How can an antibody grip a surface crowded with arginines, where acidic groups and nonpolar patches lie among the positive charges? That is the problem posed by this site on the gntR-type helix-turn-helix domain of Escherichia coli YieP.

Target sequence: KNLSYVLAEKLAQRILKGEYEPGTILPGEIELGEQFGVSRTAVREAVKTLTAKGMVLPRPRIGTRVMPQ

Starting antibody Fv: VH: EVQLVESGGGLVQPGRSLTLSCGASGFTFSKYDMHWVRQAPGKGLEWVSGIDPSIGFSGYADSVKGRFIISRDNAKNSLYLHMRSLTAEDTALYYCAKDKSIDPFKNEGLDYWGQGTLVTVSS VL: QSVLTQPPSVSAAPGQKVAISCSGSTSNIEDGYVSWYQQFPGTAPKLLLYDDDKRPSGIPDRFSGSKSGTSATLGITGLQTGDEAVYFCSTDLKLSTGSLFGGGTKLTVL

A model of the two together, with the target as the first chain:
């Protein structure tokens, strides 16, 4: 499947497993791209998907907050 | 017209605490992320901290993380910076700044700044 | 640490043009969004450009921005003595914490 979909699933699993705790900040766009070997466009699309699912809340300059499930 | 007015700066000894305030008017304060940016005398600008308008989600520069706490009171149109364990490296003019955009996927800069409040950390 | 490099100063005569550079990296300039701020002595910074090349309302079109690779440029044409100020570049990364600022460039209009 496309890389943004795969990344969104992996991040969702980390959130659900508690590897990213609610209230904490996700790694930034560059760090996520490096960790998962994907473009920054793919990271942005993955984060948009998680935002639409209510799993994260991005705020420019502040970070992307992990939401409680 | 948008106005941001900082207060609470002063001379403090290293290791002490200080709380800065920023009063906002001329816009719907509760809709916008707000930030603190500082400028050491004769130096450049450093982003310090920011806070979202609704749930108090906040971020911090590494240089202040664990020592500074940003907060806001939307009912009073006020932004705060609670600074602990101050060092001489924290000496700066502290600006309150408004984020330009409410869209979480746009980066449009900081469109309004206050005049700043001076914090001097010295023995 | 700071990774945005600006020349400490530039100068030009009234009516001329000047370019102020901001050098960084792939991770901050190429992959980020560049803003420029103007600061007169004793005053707060003012947003001059955002999103690489966009002007807020009230900023005349003789101020322009561009970005190529890991470098960004603020262009000012028709220089006026009132343009004498310090100019800071800044970058924002999407989905990242903070803004990064350059050290500032002092423009002198002679």
């Amino acid at each position: 499947k496309n890389l943004s979909y795969v990344l969104a699933e992996k991040l969702a699993q980390r959130i659900l497993k508690g590897e990213y705790e609610p209230g904490t900040i996700l790694p930034g766009e560059i760090e996520l791209g490096e960790q998962f070997g994907v473009s920054r466009t793919a990271v942005r699309e993955a984060v948009k998907t998680l935002t639409a699912k209510g799993m994260v809340l991005p705020r420019p300059r502040i970070g992307t907050r992990v939401m409680p499930q | 017209e948008v106005q941001l007015v900082e207060s609470g700066g002063g001379l403090v000894q290293p290791g002490r605490s200080l709380t800065l305030s920023c009063g906002a008017s001329g816009f719907t304060f509760s809709k916008y992320d707000m930030h603190w940016v500082r400028q050491a005398p004769g130096k450049g600008l450093e982003w310090v901290s920011g806070i979202d308008p609704s749930i108090g989600f906040s971020g911090y520069a590494d240089s202040v993380k664990g020592r500074f706490i940003i907060s806001r009171d939307n009912a009073k149109n006020s932004l705060y910076l609670h600074m602990r364990s101050l060092t001489a490296e924290d000496t700066a003019l502290y600006y309150c700044a408004k984020d330009k955009s409410i869209d979480p996927f746009k980066n449009e800069g900081l469109d309004y700044w206050g005049q700043g409040t001076l914090v001097t950390v010295s023995s | 640490q700071s990774v945005l490099t600006q020349p400490p100063s530039v100068s030009a005569a009234p009516g001329q043009k000047v370019a102020i550079s901001c050098s960084g990296s792939t991770s901050n300039i190429e992959d980020g969004y560049v803003s420029w701020y103007q600061q007169f002595p004793g005053t707060a910074p003012k947003l001059l450009l955002y999103d690489d090349d966009k002007r807020p309302s009230g900023i005349p079109d003789r101020f322009s921005g561009s970005k190529s690779g890991t470098s960004a440029t603020l262009g000012i044409t028709g220089l006026q003595t009132g343009d004498e100020a310090v100019y800071f570049c800044s970058t924002d990364l999407k989905l990242s914490t903070g803004s990064l600022f350059g050290g500032g460039t002092k423009l002198t209009v002679l």

All structures and binding outcomes here come from computational prediction, not measurement. Numbering is sequential along each chain, and antibody residues are marked heavy or light. Each mutant is compared with the parent sequence, the best design so far.

What happens with heavy p.Gly50Ser and p.Phe57Arg in CDR-H2? The glycine grazes target Ile62, while the phenylalanine lies against target Ile25, Arg59 and Ile62 through Arg65.

The mutant scores below the parent sequence and is dropped. No reliable pose emerges, so repulsion between arginines is only a guess, and neither substitution can be singled out.

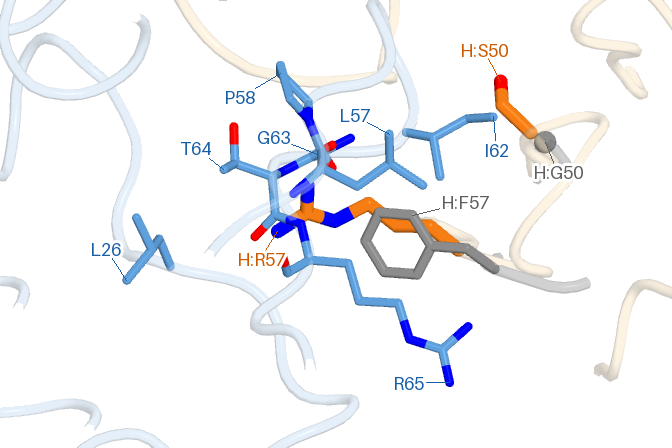
Heavy p.Gly50Ser and p.Phe57Arg overlaid on the earlier pose, with old side chains gray, new ones orange and target residues, including Ile62 and Arg65, blue. Only one of the repeated predictions is pictured each time, with dashes for its possible hydrogen bonds; the text follows the consensus of the predictions, so the two can differ.

How does light p.Lys94Leu fare? This CDR-L3 lysine touches target Glu29 and Arg44, with its charge near the arginine's.

It scores far above the parent sequence and is carried forward. Leucine rests against Arg44 and makes a backbone hydrogen bond with Glu29, while light Leu95 gains target Gly28. The substitution probably relieves repulsion while preserving packing.

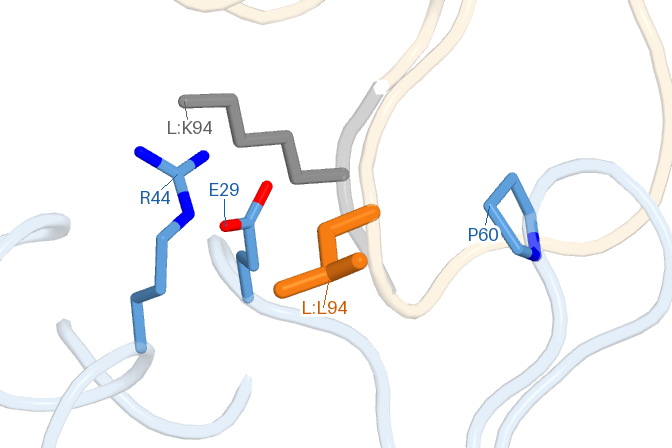
Light p.Lys94Leu beside target Glu29, Arg44 and Pro60.

What about light p.Leu94His with p.Leu95Arg? The first leucine contacts target Glu29 and Arg44, the second Gly28, Glu29, Val47 and Thr64.

This pair scores far below the parent sequence. Histidine meets target Ile30 instead, and arginine only brushes Gly28 and Glu31. Lost packing against Arg44 and Val47 is a likely cause.

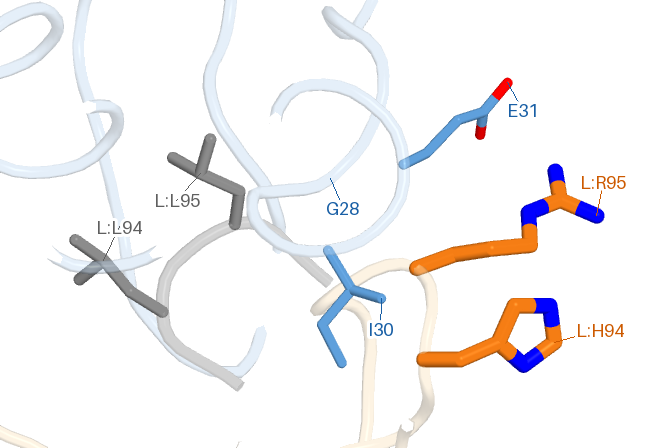
Light p.Leu94His and p.Leu95Arg near target Gly28, Ile30 and Glu31, with the old binder overlaid on the new pose.

What does heavy p.Phe105Gln do? This CDR-H3 ring sits against target Val47, Lys48 and Pro58.

The result scores far below the parent sequence and cannot be placed with confidence. A polar amide presumably replaces the ring poorly on a patch made largely of hydrocarbon.

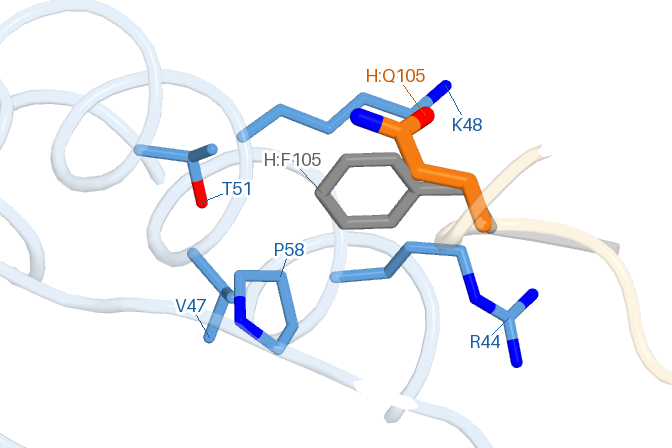
Heavy p.Phe105Gln overlaid on the earlier pose, near target Val47, Lys48 and Pro58.

How do heavy p.Ile51Leu and p.Gly109Ser compare? The CDR-H2 isoleucine scarcely reaches target Ile62, and the CDR-H3 glycine skims Arg61.

Together they score below the parent sequence. Both positions remain peripheral. Heavy Ser101 and Asn107 gain hydrogen bonds to Arg61, but heavy Asp52 loses its packing against target Arg59, and heavy Ile55 leaves target Leu57 and Met67. These indirect losses may outweigh the gains.

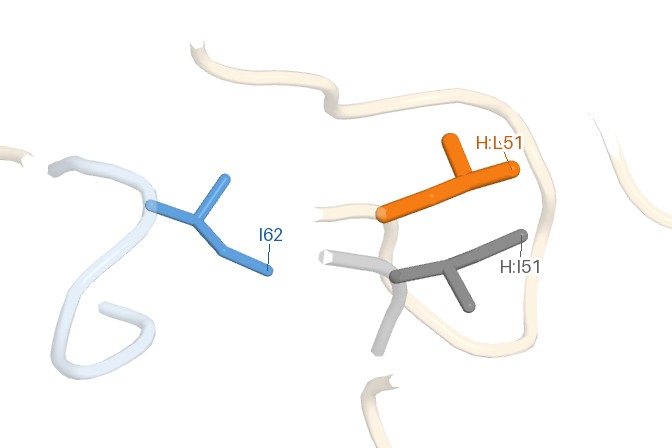
Heavy p.Ile51Leu beside target Ile62.

What follows from reversing a CDR-L1 charge with light p.Asp31Lys? The aspartate touches target Ile30 and has a backbone hydrogen bond with Arg40.

Scoring above the parent sequence, this mutant takes its place. Lysine keeps both contacts and adds packing against Arg40, while heavy Asp33 and Asp99 gain target Pro60. The aspartate's original salt bridge to Arg40 is already absent from the parent sequence, so a longer side chain may matter more here than charge.

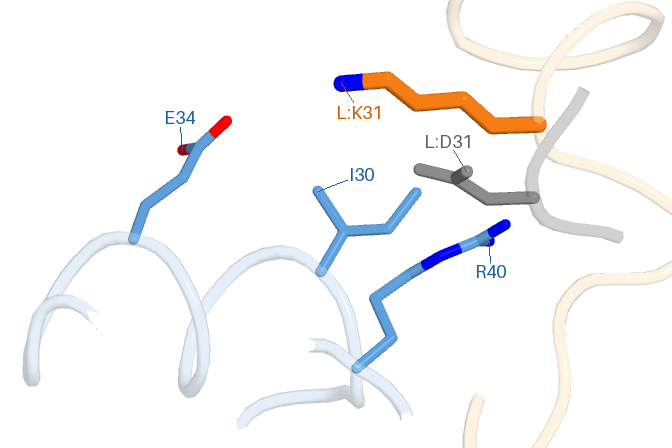
Light p.Asp31Lys with target Ile30, Glu34 and Arg40.

Where does light p.Gly98Lys land? This CDR-L3 glycine shares a main-chain hydrogen bond with target Arg61.

It scores far below the parent sequence. The bond disappears, and lysine hardly meets Arg61. The close backbone approach probably leaves little room for a side chain.

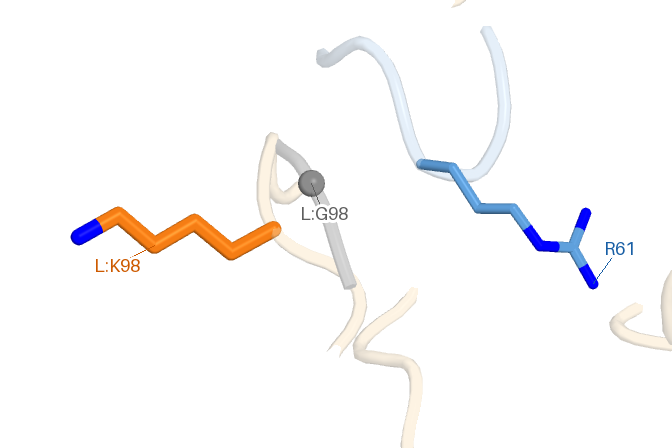
Light p.Gly98Lys beside target Arg61.

What if heavy p.Phe105Glu puts an acid where the ring meets target Val47, Lys48 and Pro58?

The mutant scores far below the parent sequence. Glutamate retains only Lys48, suggesting that an opposite charge cannot repay the lost nonpolar contact.

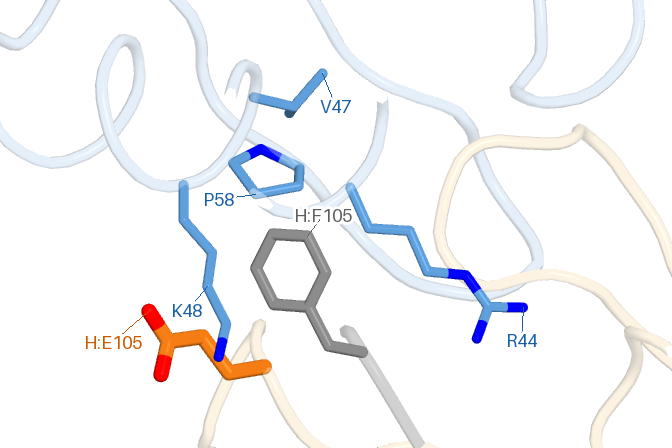
Heavy p.Phe105Glu with target Arg44, Val47, Lys48 and Pro58.

And heavy p.Phe105Trp, which sets a larger ring against those same three target residues?

This one scores about level with the parent sequence, so phenylalanine stays. Tryptophan keeps all three contacts and adds target Arg44, although heavy Asp33 and Asp99 lose target Pro60. Either aromatic ring seems to cover the patch adequately.

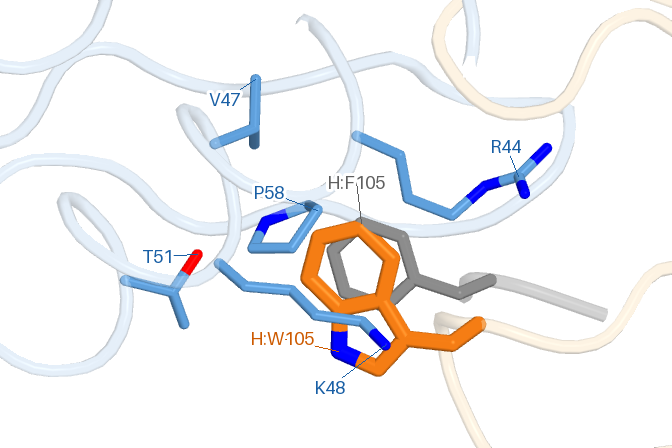
Heavy p.Phe105Trp with target Arg44, Val47, Lys48, Thr51 and Pro58.

How does heavy p.Phe105Leu fare, offering that patch a branched hydrocarbon?

Leucine scores far below the parent sequence. It only grazes target Arg44, Val47, Lys48 and Pro58, so being hydrophobic appears insufficient without a ring's reach and breadth.

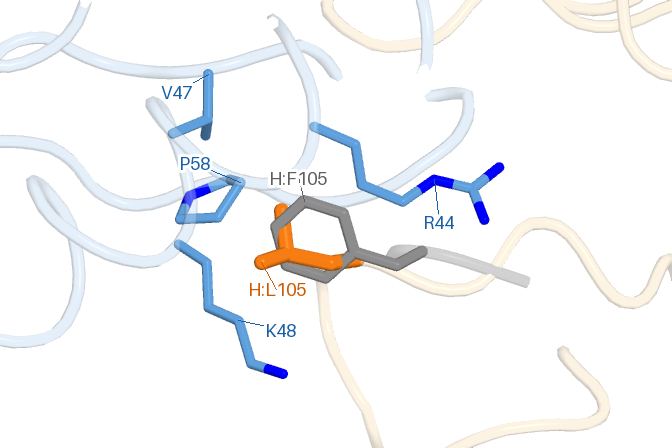
Heavy p.Phe105Leu with target Arg44, Val47, Lys48 and Pro58.

What comes of light p.Leu95Ile with p.Ser96Trp? The leucine contacts target Glu29 and Val47, while the serine lightly brushes Gly28, Glu29 and Arg61 through Gly63.

The combination scores far below the parent sequence. Isoleucine keeps the leucine's contacts and adds Gly28, while tryptophan touches little. Heavy Asp33 and Asp99 lose some packing, but the contacts do not clearly explain so large a drop.

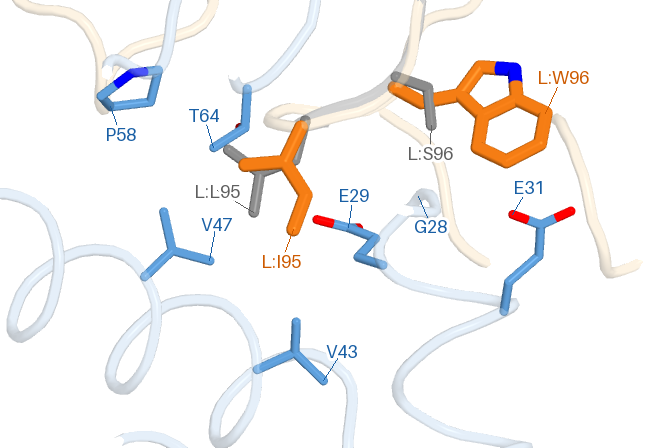
Light p.Leu95Ile and p.Ser96Trp near target Gly28, Glu29 and Val47.

Starting from those same contacts, what do light p.Leu95Met and p.Ser96Ile achieve?

They also score far below the parent sequence. Methionine spreads farther, adding target Leu26, Gly28, Leu32 and Thr64, and isoleucine meets Gly28. Both pairs enlarge light Ser96, which might strain the loop, but neither isolates that effect.

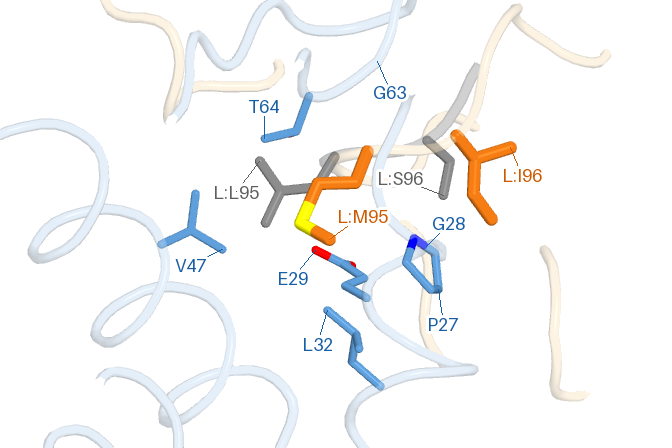
Light p.Leu95Met and p.Ser96Ile near target Gly28, Glu29, Leu32 and Val47.

What is the effect of heavy p.Ile55Arg? This CDR-H2 isoleucine nestles against target Leu57 and Met67.

The mutant scores far below the parent sequence. Arginine finds no lasting contact, probably because its charge suits neither this nonpolar pair nor the basic surface nearby.

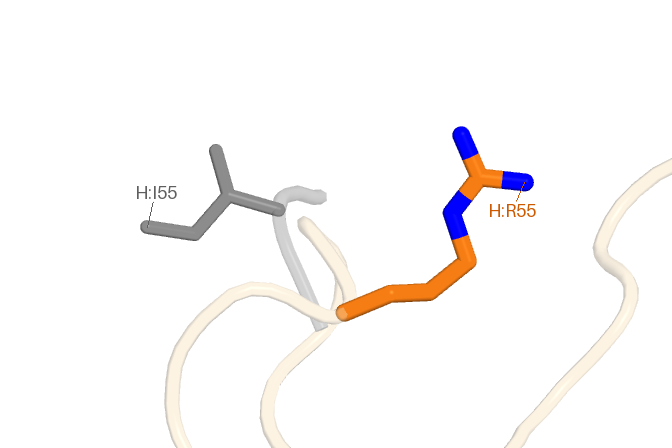
Heavy p.Ile55Arg, with the old binder overlaid on the new pose.

How about heavy p.Phe57Ser with p.Asn107Val? The ring spans target Ile25, Leu57, Arg59 and Ile62 through Arg65, while the CDR-H3 asparagine just reaches Arg61.

The pair scores above the parent sequence, and both substitutions are kept. Serine hydrogen-bonds to Arg65, while valine stays marginal. Backbone hydrogen bonds now link heavy Ser58 to target Arg65 and heavy Ile102 to target Arg59, and heavy Ser101 meets target Pro60. These contacts may more than replace the ring's packing, though the credit cannot be divided.

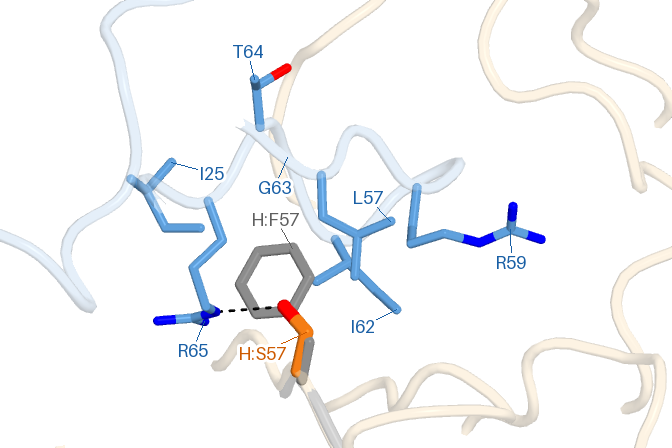
Heavy p.Phe57Ser with target Ile25, Arg59, Ile62 and Arg65.

What happens when light p.Gly98Ile replaces the glycine hydrogen-bonded to the backbone of target Arg61?

It scores far below the parent sequence. Isoleucine makes no persistent contact, and light Ser96 takes up a backbone bond to Arg61. Since charged and nonpolar replacements both lose, bulk or backbone geometry is the likely obstacle.

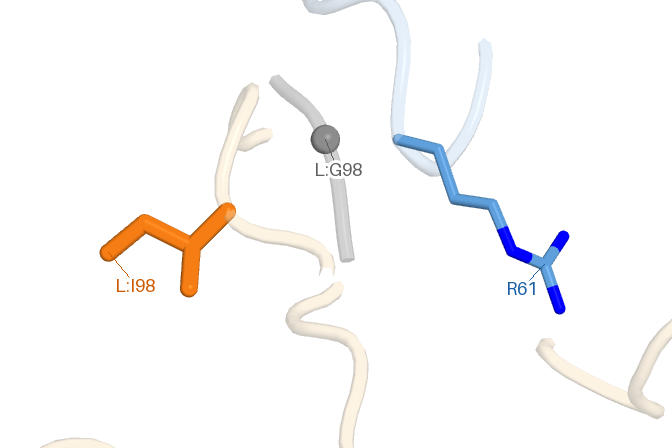
Light p.Gly98Ile beside target Arg61.

The best design combines light p.Lys94Leu and p.Asp31Lys with heavy p.Phe57Ser and p.Asn107Val. It scores far above the starting design, with a confidently predicted interface.

Final sequence: VH: EVQLVESGGGLVQPGRSLTLSCGASGFTFSKYDMHWVRQAPGKGLEWVSGIDPSIGSSGYADSVKGRFIISRDNAKNSLYLHMRSLTAEDTALYYCAKDKSIDPFKVEGLDYWGQGTLVTVSS VL: QSVLTQPPSVSAAPGQKVAISCSGSTSNIEKGYVSWYQQFPGTAPKLLLYDDDKRPSGIPDRFSGSKSGTSATLGITGLQTGDEAVYFCSTDLLLSTGSLFGGGTKLTVL

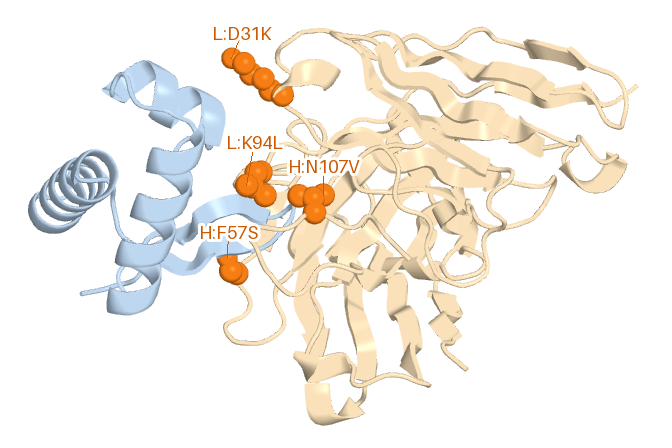
The final complex, with the target pale blue, the binder pale orange and side chains that differ from the start as orange spheres.

What, then, does this target want? The favored models retain salt bridges from heavy Asp33 to target Arg59, and from heavy Asp99 and light Asp92 to target Arg61. Around these, the predictions favor an aromatic ring at heavy 105, isoleucine at heavy 55, leucines at light 94 and 95, and glycine at light 98. They also favor lysine at light 31, and serine at heavy 57 when paired with valine at heavy 107. They disfavor positive charge at light 94 or heavy 55, nonaromatic replacements at heavy 105, and bulk at light 98 and possibly light 96.